The target is an ACT domain-containing protein from Pseudomonadota.

Target sequence: MPAISNLPTLLAAMAPVLRPGVFVFCEMPELDGPTLAELSPVVVVQEGEAVTVVVSQDVAVAHGLTFGPAMRMISLTVHSALEAVGLTAAFATALAEAGVGANVVAGSRHDHIFVPEHQAEEAMTALKALQARSRG

Starting nanobody (VHH) sequence: EVQLVESGGGVVQPGGSLRLSCAASGSISDDNIMAWYRQAPGKQRELVALINSGGVSFSADSVKGRFTISRVNAKDTVYLQMNSLRPEDTALYYCYMAVIYGEYEDDYWGQGTLVTVSS

Here is the predicted structure of the unmutated complex.
Amino acid sequence: MPAISNLPTLLAAMAPVLRPGVFVFCEMPELDGPTLAELSPVVVVQEGEAVTVVVSQDVAVAHGLTFGPAMRMISLTVHSALEAVGLTAAFATALAEAGVGANVVAGSRHDHIFVPEHQAEEAMTALKALQARSRG
Amino acid sequence: EVQLVESGGGVVQPGGSLRLSCAASGSISDDNIMAWYRQAPGKQRELVALINSGGVSFSADSVKGRFTISRVNAKDTVYLQMNSLRPEDTALYYCYMAVIYGEYEDDYWGQGTLVTVSS
Repeated sequence: MPAISNLPTLLAAMAPVLRPGVFVFCEMPELDGPTLAELSPVVVVQEGEAVTVVVSQDVAVAHGLTFGPAMRMISLTVHSALEAVGLTAAFATALAEAGVGANVVAGSRHDHIFVPEHQAEEAMTALKALQARSRG
Repeated sequence: EVQLVESGGGVVQPGGSLRLSCAASGSISDDNIMAWYRQAPGKQRELVALINSGGVSFSADSVKGRFTISRVNAKDTVYLQMNSLRPEDTALYYCYMAVIYGEYEDDYWGQGTLVTVSS
């Protein structure tokens, strides 16, 4: 499907999906090819002083990694254009109003949001309410 | 297929209270959301409140602190307790349900129940 950039259309068609699994953020001094293959991270960020990876908690435990709080991943299944204006502001505002910390990663097709595991239901409800407001 | 039947609308004075009910029947998955929308004359329909099957809820800013959504899953029934009613709350109130099947959902609407707030 073609990418959407119209904000009212994006909000009405936004379909948040709570992905299975528990994810954690890990900081590593470096990341080489063999380690990348072993960890199979869903996100890699090169920060200069270190590399951040987001991996399943099971993988982090199995590899003895130090990691932050347990997170759940929510994907917005609408195909959003990277140039779209306002989508991130809208859902981040909705999550903030619900008291949910949001860690956003934009993909080329979809946005992904990592939220604390204990707030996953609140996050999903806030995003569904945002979508529901735009359907009216 | 799901059917939604609203009740509890009526005429009240400003500052009064009403409790709306919506009973759902039919093929309802455990993964669903119930909500109340309202539509005032000449205005677009707007979300009032939403609640998931686990009881996590949201209310629009315009009604926060005055309206409370709740549900009883054993009866597939959602309620809207409306307190401190104002003339601007006058509207046709619709029950809504989204039944979720993985990445798919089906939407159902009730016929609406009228709430009139007038002195």

Every structure and effect described here is a prediction, and none rests on a binding measurement.

The first variant combines p.Val56Ile in CDR2 with p.Ala98Leu in CDR3 (numbering is sequential along each chain). The binder's Val56 rests against the target's helical Glu121, Glu122 and Thr125, while binder Ala98 has no consistent partner. Predicted affinity is higher, and the variant becomes the incumbent, the design on which further edits are made. Ile56 keeps the same neighbours, and Leu98 just reaches target Lys128 and Arg135. Each adds nonpolar surface that may fill out the interface, but their contributions cannot be separated.

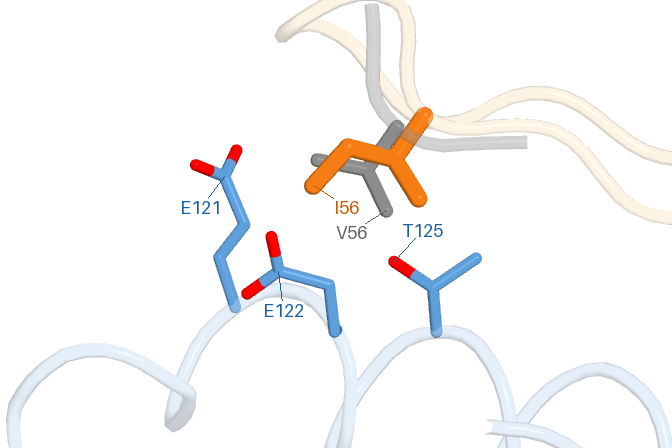
The p.Val56Ile edit, with the old side chain in gray, the new one in orange and target Glu121, Glu122 and Thr125 in blue. The close-ups each come from a single predicted structure, whose polar contacts are dashed; the text goes by what most predictions agree on, which may be fewer bonds.

Next come p.Asn52His in CDR2 and p.Glu103Ile in CDR3. In the incumbent, Asn52 hydrogen-bonds to target Glu121 and Thr125, while Glu103 lies against target Val17 and forms a salt bridge with Arg19. The calculation strongly disfavors the pair. It yields no reliable binding pose, so there are no new contacts to inspect. Isoleucine cannot form the salt bridge, and histidine may not reproduce the amide's hydrogen-bond geometry; either could be responsible.

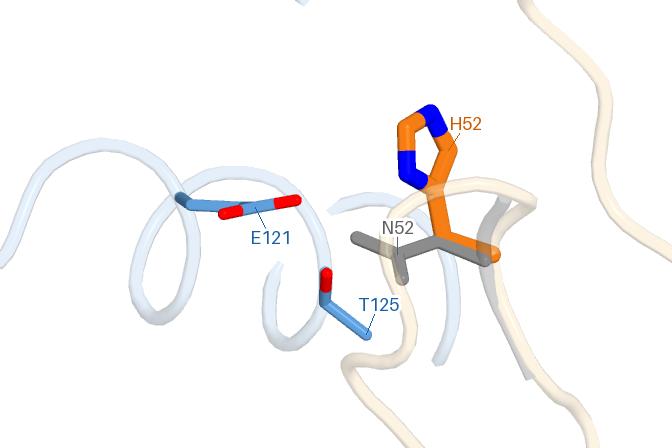
The p.Asn52His edit overlaid on the earlier pose, beside target Glu121 and Thr125.

The same p.Asn52His is then paired with p.Leu50Phe, also in CDR2, where the leucine contacts target Ala129. The modelled interaction gets much weaker, and the binder cannot be placed with confidence. Two new rings may crowd the target helix. Histidine is common to this variant and the previous one, which makes it a suspect without isolating its effect.

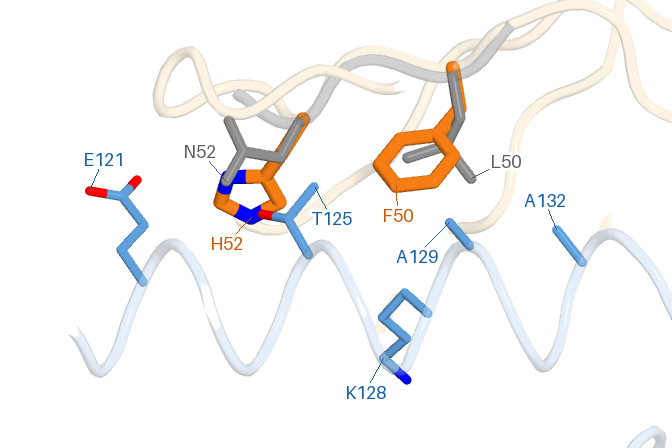
The p.Leu50Phe and p.Asn52His edits on the earlier pose, with target Glu121, Thr125, Lys128, Ala129 and Ala132.

In CDR1, p.Ile33Glu puts a carboxylate where isoleucine leans on target Lys128. The result is a large predicted loss, with no dependable pose. Glutamate beside lysine can look like a ready salt bridge, but much of a lysine is hydrocarbon. The isoleucine probably covers that stem, where a partly buried charge would be costly.

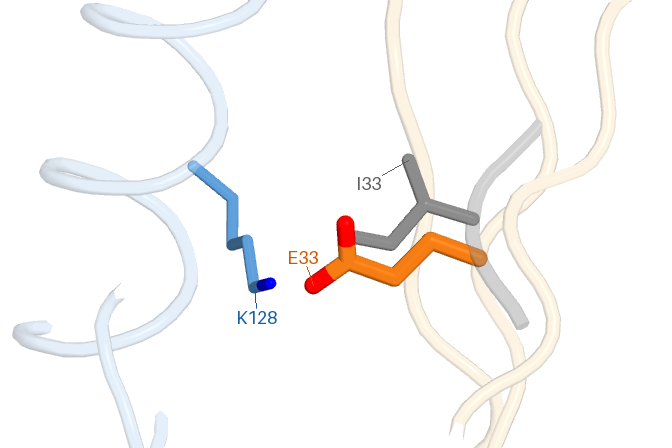
The p.Ile33Glu edit next to target Lys128.

Another variant joins p.Leu50Asn, at the contact with target Ala129, to p.Asp107Pro in CDR3, where the aspartate only grazes target Arg135. It underperforms badly in silico, and its placement is uncertain. Asparagine is a poor partner for an alanine methyl group, while proline restricts the backbone and could reshape CDR3. Either is a plausible cause.

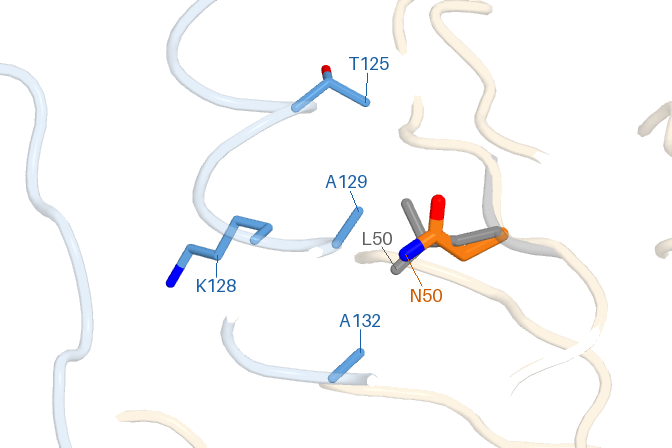
The p.Leu50Asn edit superposed on the earlier pose, near target Thr125, Lys128, Ala129 and Ala132.

With p.Glu103Trp, the only change is to the binder glutamate that meets Val17 on a target strand and Arg19 in the adjoining loop. Predicted affinity is far lower, and no convincing complex emerges. Tryptophan could in principle cover the valine and stack on the arginine, but it apparently cannot stand in for the salt bridge, or is too large for the site.

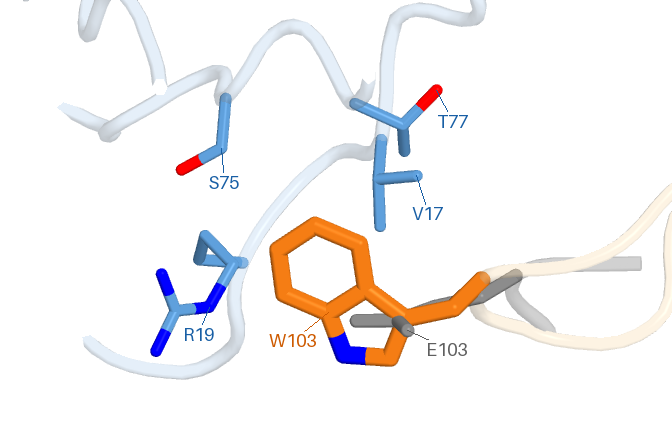
The p.Glu103Trp edit with target Val17, Arg19, Ser75 and Thr77.

Back in CDR2, p.Leu50Arg is combined with p.Gly54Ser. The binder's Leu50 faces target Ala129, and its Gly54 brushes target Glu121. This variant is heavily disfavored by the calculation, which leaves its orientation unresolved. A long, charged arginine seems ill suited to a small nonpolar contact, although the loop may also need the backbone freedom of glycine.

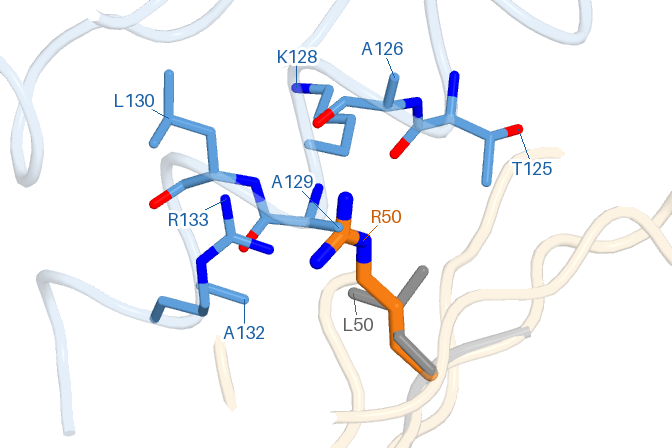
The p.Leu50Arg edit laid over the earlier pose, with target residues including Thr125, Ala129 and Arg133.

Two CDR3 edits follow, p.Tyr96Leu and p.Asp107Tyr. Both old residues meet target Arg135, the tyrosine through a hydrogen bond and the aspartate only marginally. The modelled interaction gets weaker, and there is no trustworthy pose. The variant removes a hydroxyl and a negative charge from around the arginine while adding bulk at binder position 107, and any of these might contribute.

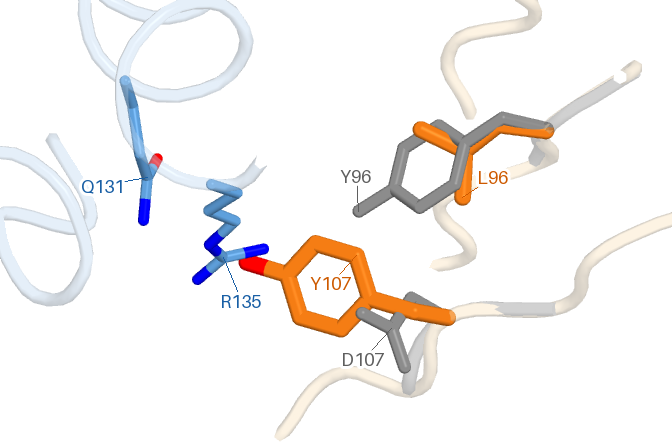
The p.Tyr96Leu and p.Asp107Tyr edits on the earlier pose, beside target Gln131 and Arg135.

The edit p.Glu105Ile replaces the CDR3 glutamate that forms salt bridges with target Lys128 and Arg135. Predicted affinity is lower, and the binding geometry is left in doubt. The two basic residues lie about two turns apart on one helical face, and the likely cost is the removal of the countercharge they share.

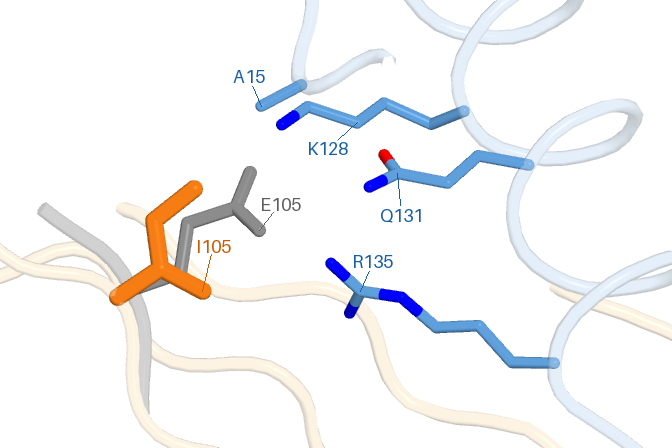
The p.Glu105Ile edit overlaid on the earlier pose, with target Ala15, Lys128, Gln131 and Arg135.

The positions edited in the first variant now change through p.Ile56Asn and p.Leu98Asp. The incumbent's Ile56 covers target Glu121, Glu122 and Thr125, and its Leu98 lightly touches target Lys128 and Arg135. A large predicted loss follows, without a well-defined complex. Even with basic residues nearby, aspartate does not rescue the pair. Taken with the first variant, this suggests that at least one of the two positions benefits from nonpolar bulk.

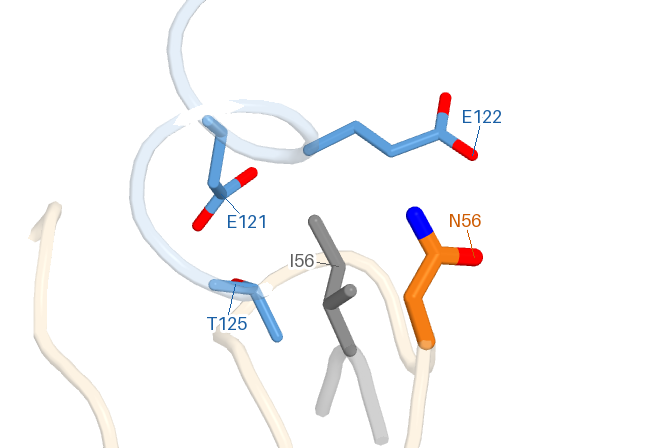
The p.Ile56Asn edit against target Glu121, Glu122 and Thr125.

On its own, p.Tyr96Val removes the binder tyrosine that hydrogen-bonds to target Arg135. Predicted affinity is essentially unchanged, and the incumbent stays. Val96 makes no persistent contact, and the pose shifts. Binder Ile33 gains contact with target Thr125, the backbone of binder Val99 hydrogen-bonds to target Lys128, and binder Ile100 forms a backbone-to-backbone hydrogen bond with target Leu18. Meanwhile, framework Tyr37 gives up its packing and hydrogen bond with target Ala132, and framework Leu47 leaves target Arg133. These changes seem to cancel. Tyr96 therefore looks replaceable, which casts some suspicion on the earlier p.Asp107Tyr, though leucine and valine need not behave alike.

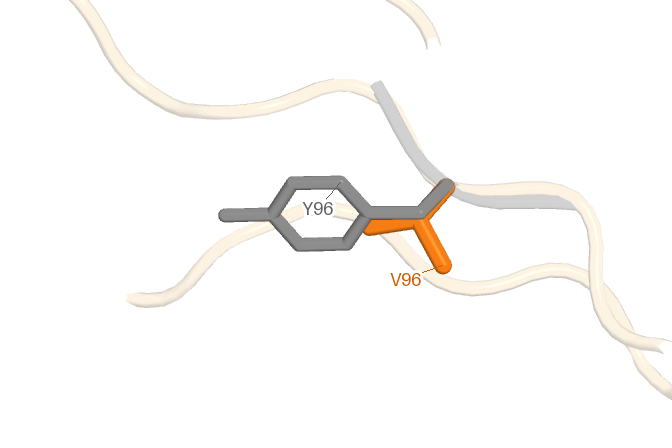
The p.Tyr96Val edit, with the old binder superposed on the new pose and no target residue close enough to draw.

With p.Glu105Tyr, a polar aromatic takes the place of the carboxylate between target Lys128 and Arg135. The variant underperforms by a wide margin in silico and has no credible pose. Neither isoleucine nor tyrosine substitutes for this glutamate, so charge is probably what matters, and the ring's bulk may account for the larger penalty here.

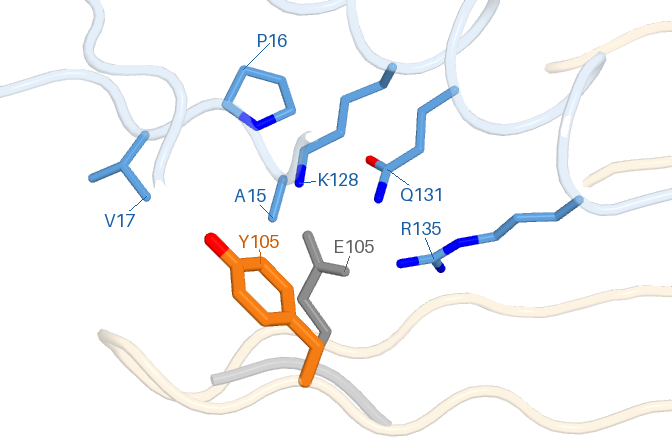
The p.Glu105Tyr edit on the earlier pose, among target residues including Val17, Lys128, Gln131 and Arg135.

In CDR2, p.Phe58Ile changes a residue whose ring contacts the target's own Ala98 along with its helical Thr125, Ala126 and Ala129. The calculation favors this variant, and it becomes the incumbent, carrying Ile56, Ile58 and Leu98. The new isoleucine keeps the helical contacts and lets go of target Ala98. A compact, branched side chain may sit more snugly on this patch of small residues than the ring does.

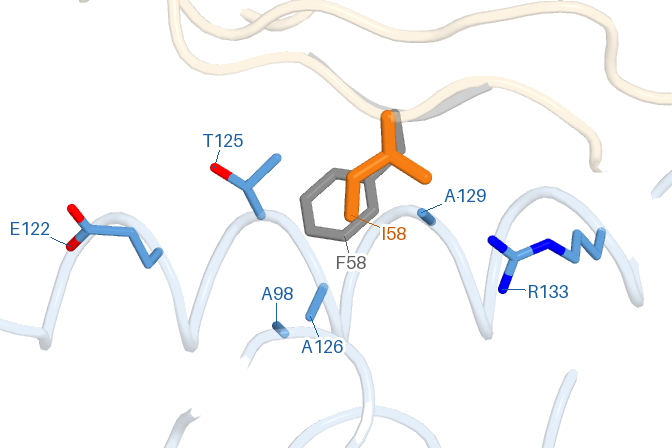
The p.Phe58Ile edit with target Ala98, Glu122, Thr125, Ala126, Ala129 and Arg133.

On that background, p.Leu50Ser accompanies p.Glu103Met. The leucine still touches target Ala129, and the glutamate still engages target Val17 and Arg19. The modelled interaction becomes far weaker, with no secure placement. Serine offers little nonpolar surface, and methionine cannot form a salt bridge. Both explanations fit the earlier variants, but binder position 50 has only been edited in company, so its own importance remains uncertain.

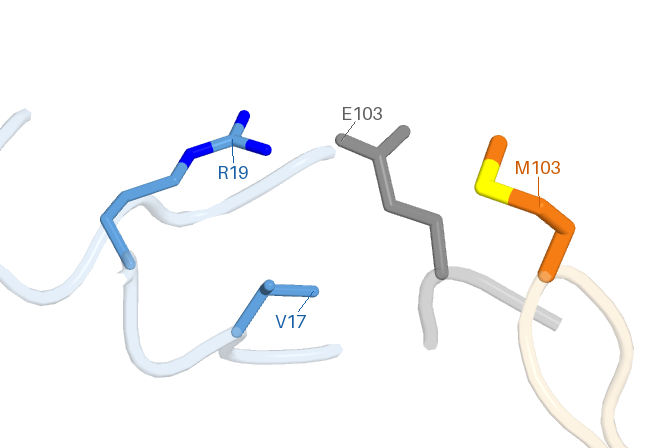
The p.Glu103Met edit laid over the earlier pose, beside target Val17 and Arg19.

The edit p.Ile100Phe enlarges a CDR3 residue that makes only glancing contact with target Lys128. Predicted affinity is much lower, and the complex cannot be modelled reliably. So slight a contact does not explain the result; perhaps the isoleucine helps shape the loop that presents the binder's Glu103 and Glu105.

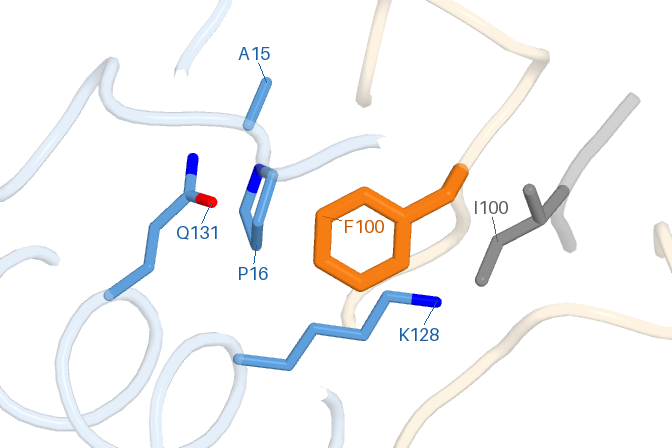
The p.Ile100Phe edit near target Ala15, Pro16, Lys128 and Gln131.

Then p.Ile58Leu swaps in an isomer for the isoleucine lying over target Thr125, Ala126 and Ala129. The predicted loss is large. Leu58 still meets Thr125 and Ala126 on the target but no longer reaches Ala129, which both phenylalanine and isoleucine contact. Since size and hydrophobicity hardly change, shape is the likely explanation: moving the branch one carbon outward seems to spoil the fit.

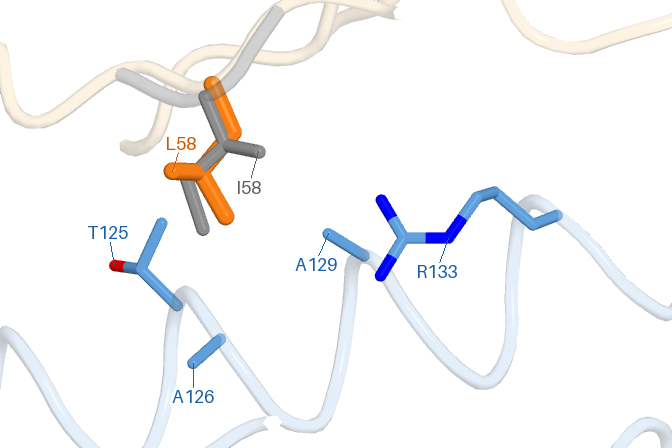
The p.Ile58Leu edit with target Thr125, Ala126, Ala129 and Arg133.

In CDR1, p.Ile33Phe introduces a ring where isoleucine rests on target Lys128. This variant outperforms the incumbent in silico and replaces it. Phe33 retains the lysine contact and extends to target Thr125. Nearby, framework Leu47 picks up target Ala129 as binder Leu50 loses it. The broader nonpolar face probably spans a turn of the helix more fully, a reading that also fits the poor showing of glutamate here.

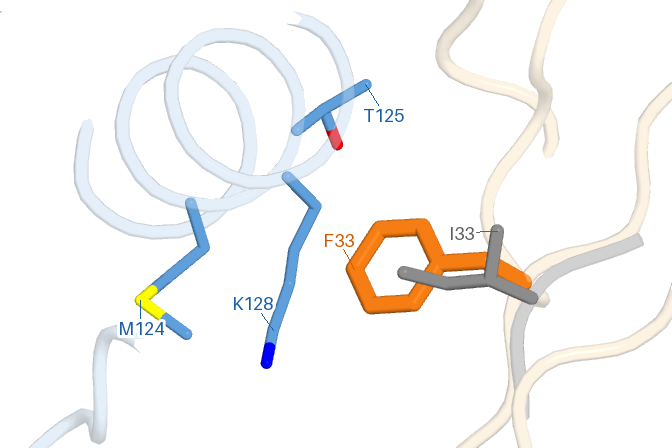
The p.Ile33Phe edit beside target Met124, Thr125 and Lys128.

That variant is the best design overall. It carries p.Ile33Phe, p.Val56Ile, p.Phe58Ile and p.Ala98Leu, its interface is modelled with confidence, and its predicted affinity is far higher than that of the starting nanobody.

Final sequence: EVQLVESGGGVVQPGGSLRLSCAASGSISDDNFMAWYRQAPGKQRELVALINSGGISISADSVKGRFTISRVNAKDTVYLQMNSLRPEDTALYYCYMLVIYGEYEDDYWGQGTLVTVSS

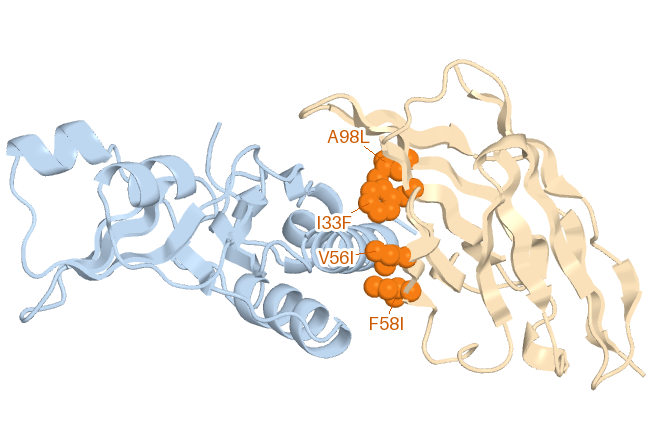
The whole final complex, with the target in pale blue, the binder in pale orange and the side chains that differ from the start as orange spheres.

For this target, the predictions favor a closely fitted nonpolar surface along the helix from Glu121 to Arg135. On the binder, that means phenylalanine at 33 over target Thr125 and Lys128, and specifically isoleucine at 58 over target Thr125, Ala126 and Ala129. Binder Ile56 and Leu98 are favored as a pair, the former at the Glu121 end of the helix and the latter now packed against target Lys128. At the other end, framework Tyr37 hydrogen-bonds to the backbone of target Ala132, and framework Leu47 covers target Ala129, Ala132 and Arg133, though neither is tested by an edit.

The predictions also favor keeping the binder's acidic anchors, Glu103 for target Arg19 and Glu105 for target Lys128 and Arg135. With less certainty, they support retaining its Leu50 and the amide of its Asn52, which hydrogen-bonds to target Glu121 and Thr125. Binder Tyr96 can give way to valine, with a shift in pose. The edits they argue against are an acid at 33, leucine at 58, phenylalanine at 100, polar replacements at 56 and 98 together, and the exchange of either anchoring glutamate for hydrophobic or aromatic bulk.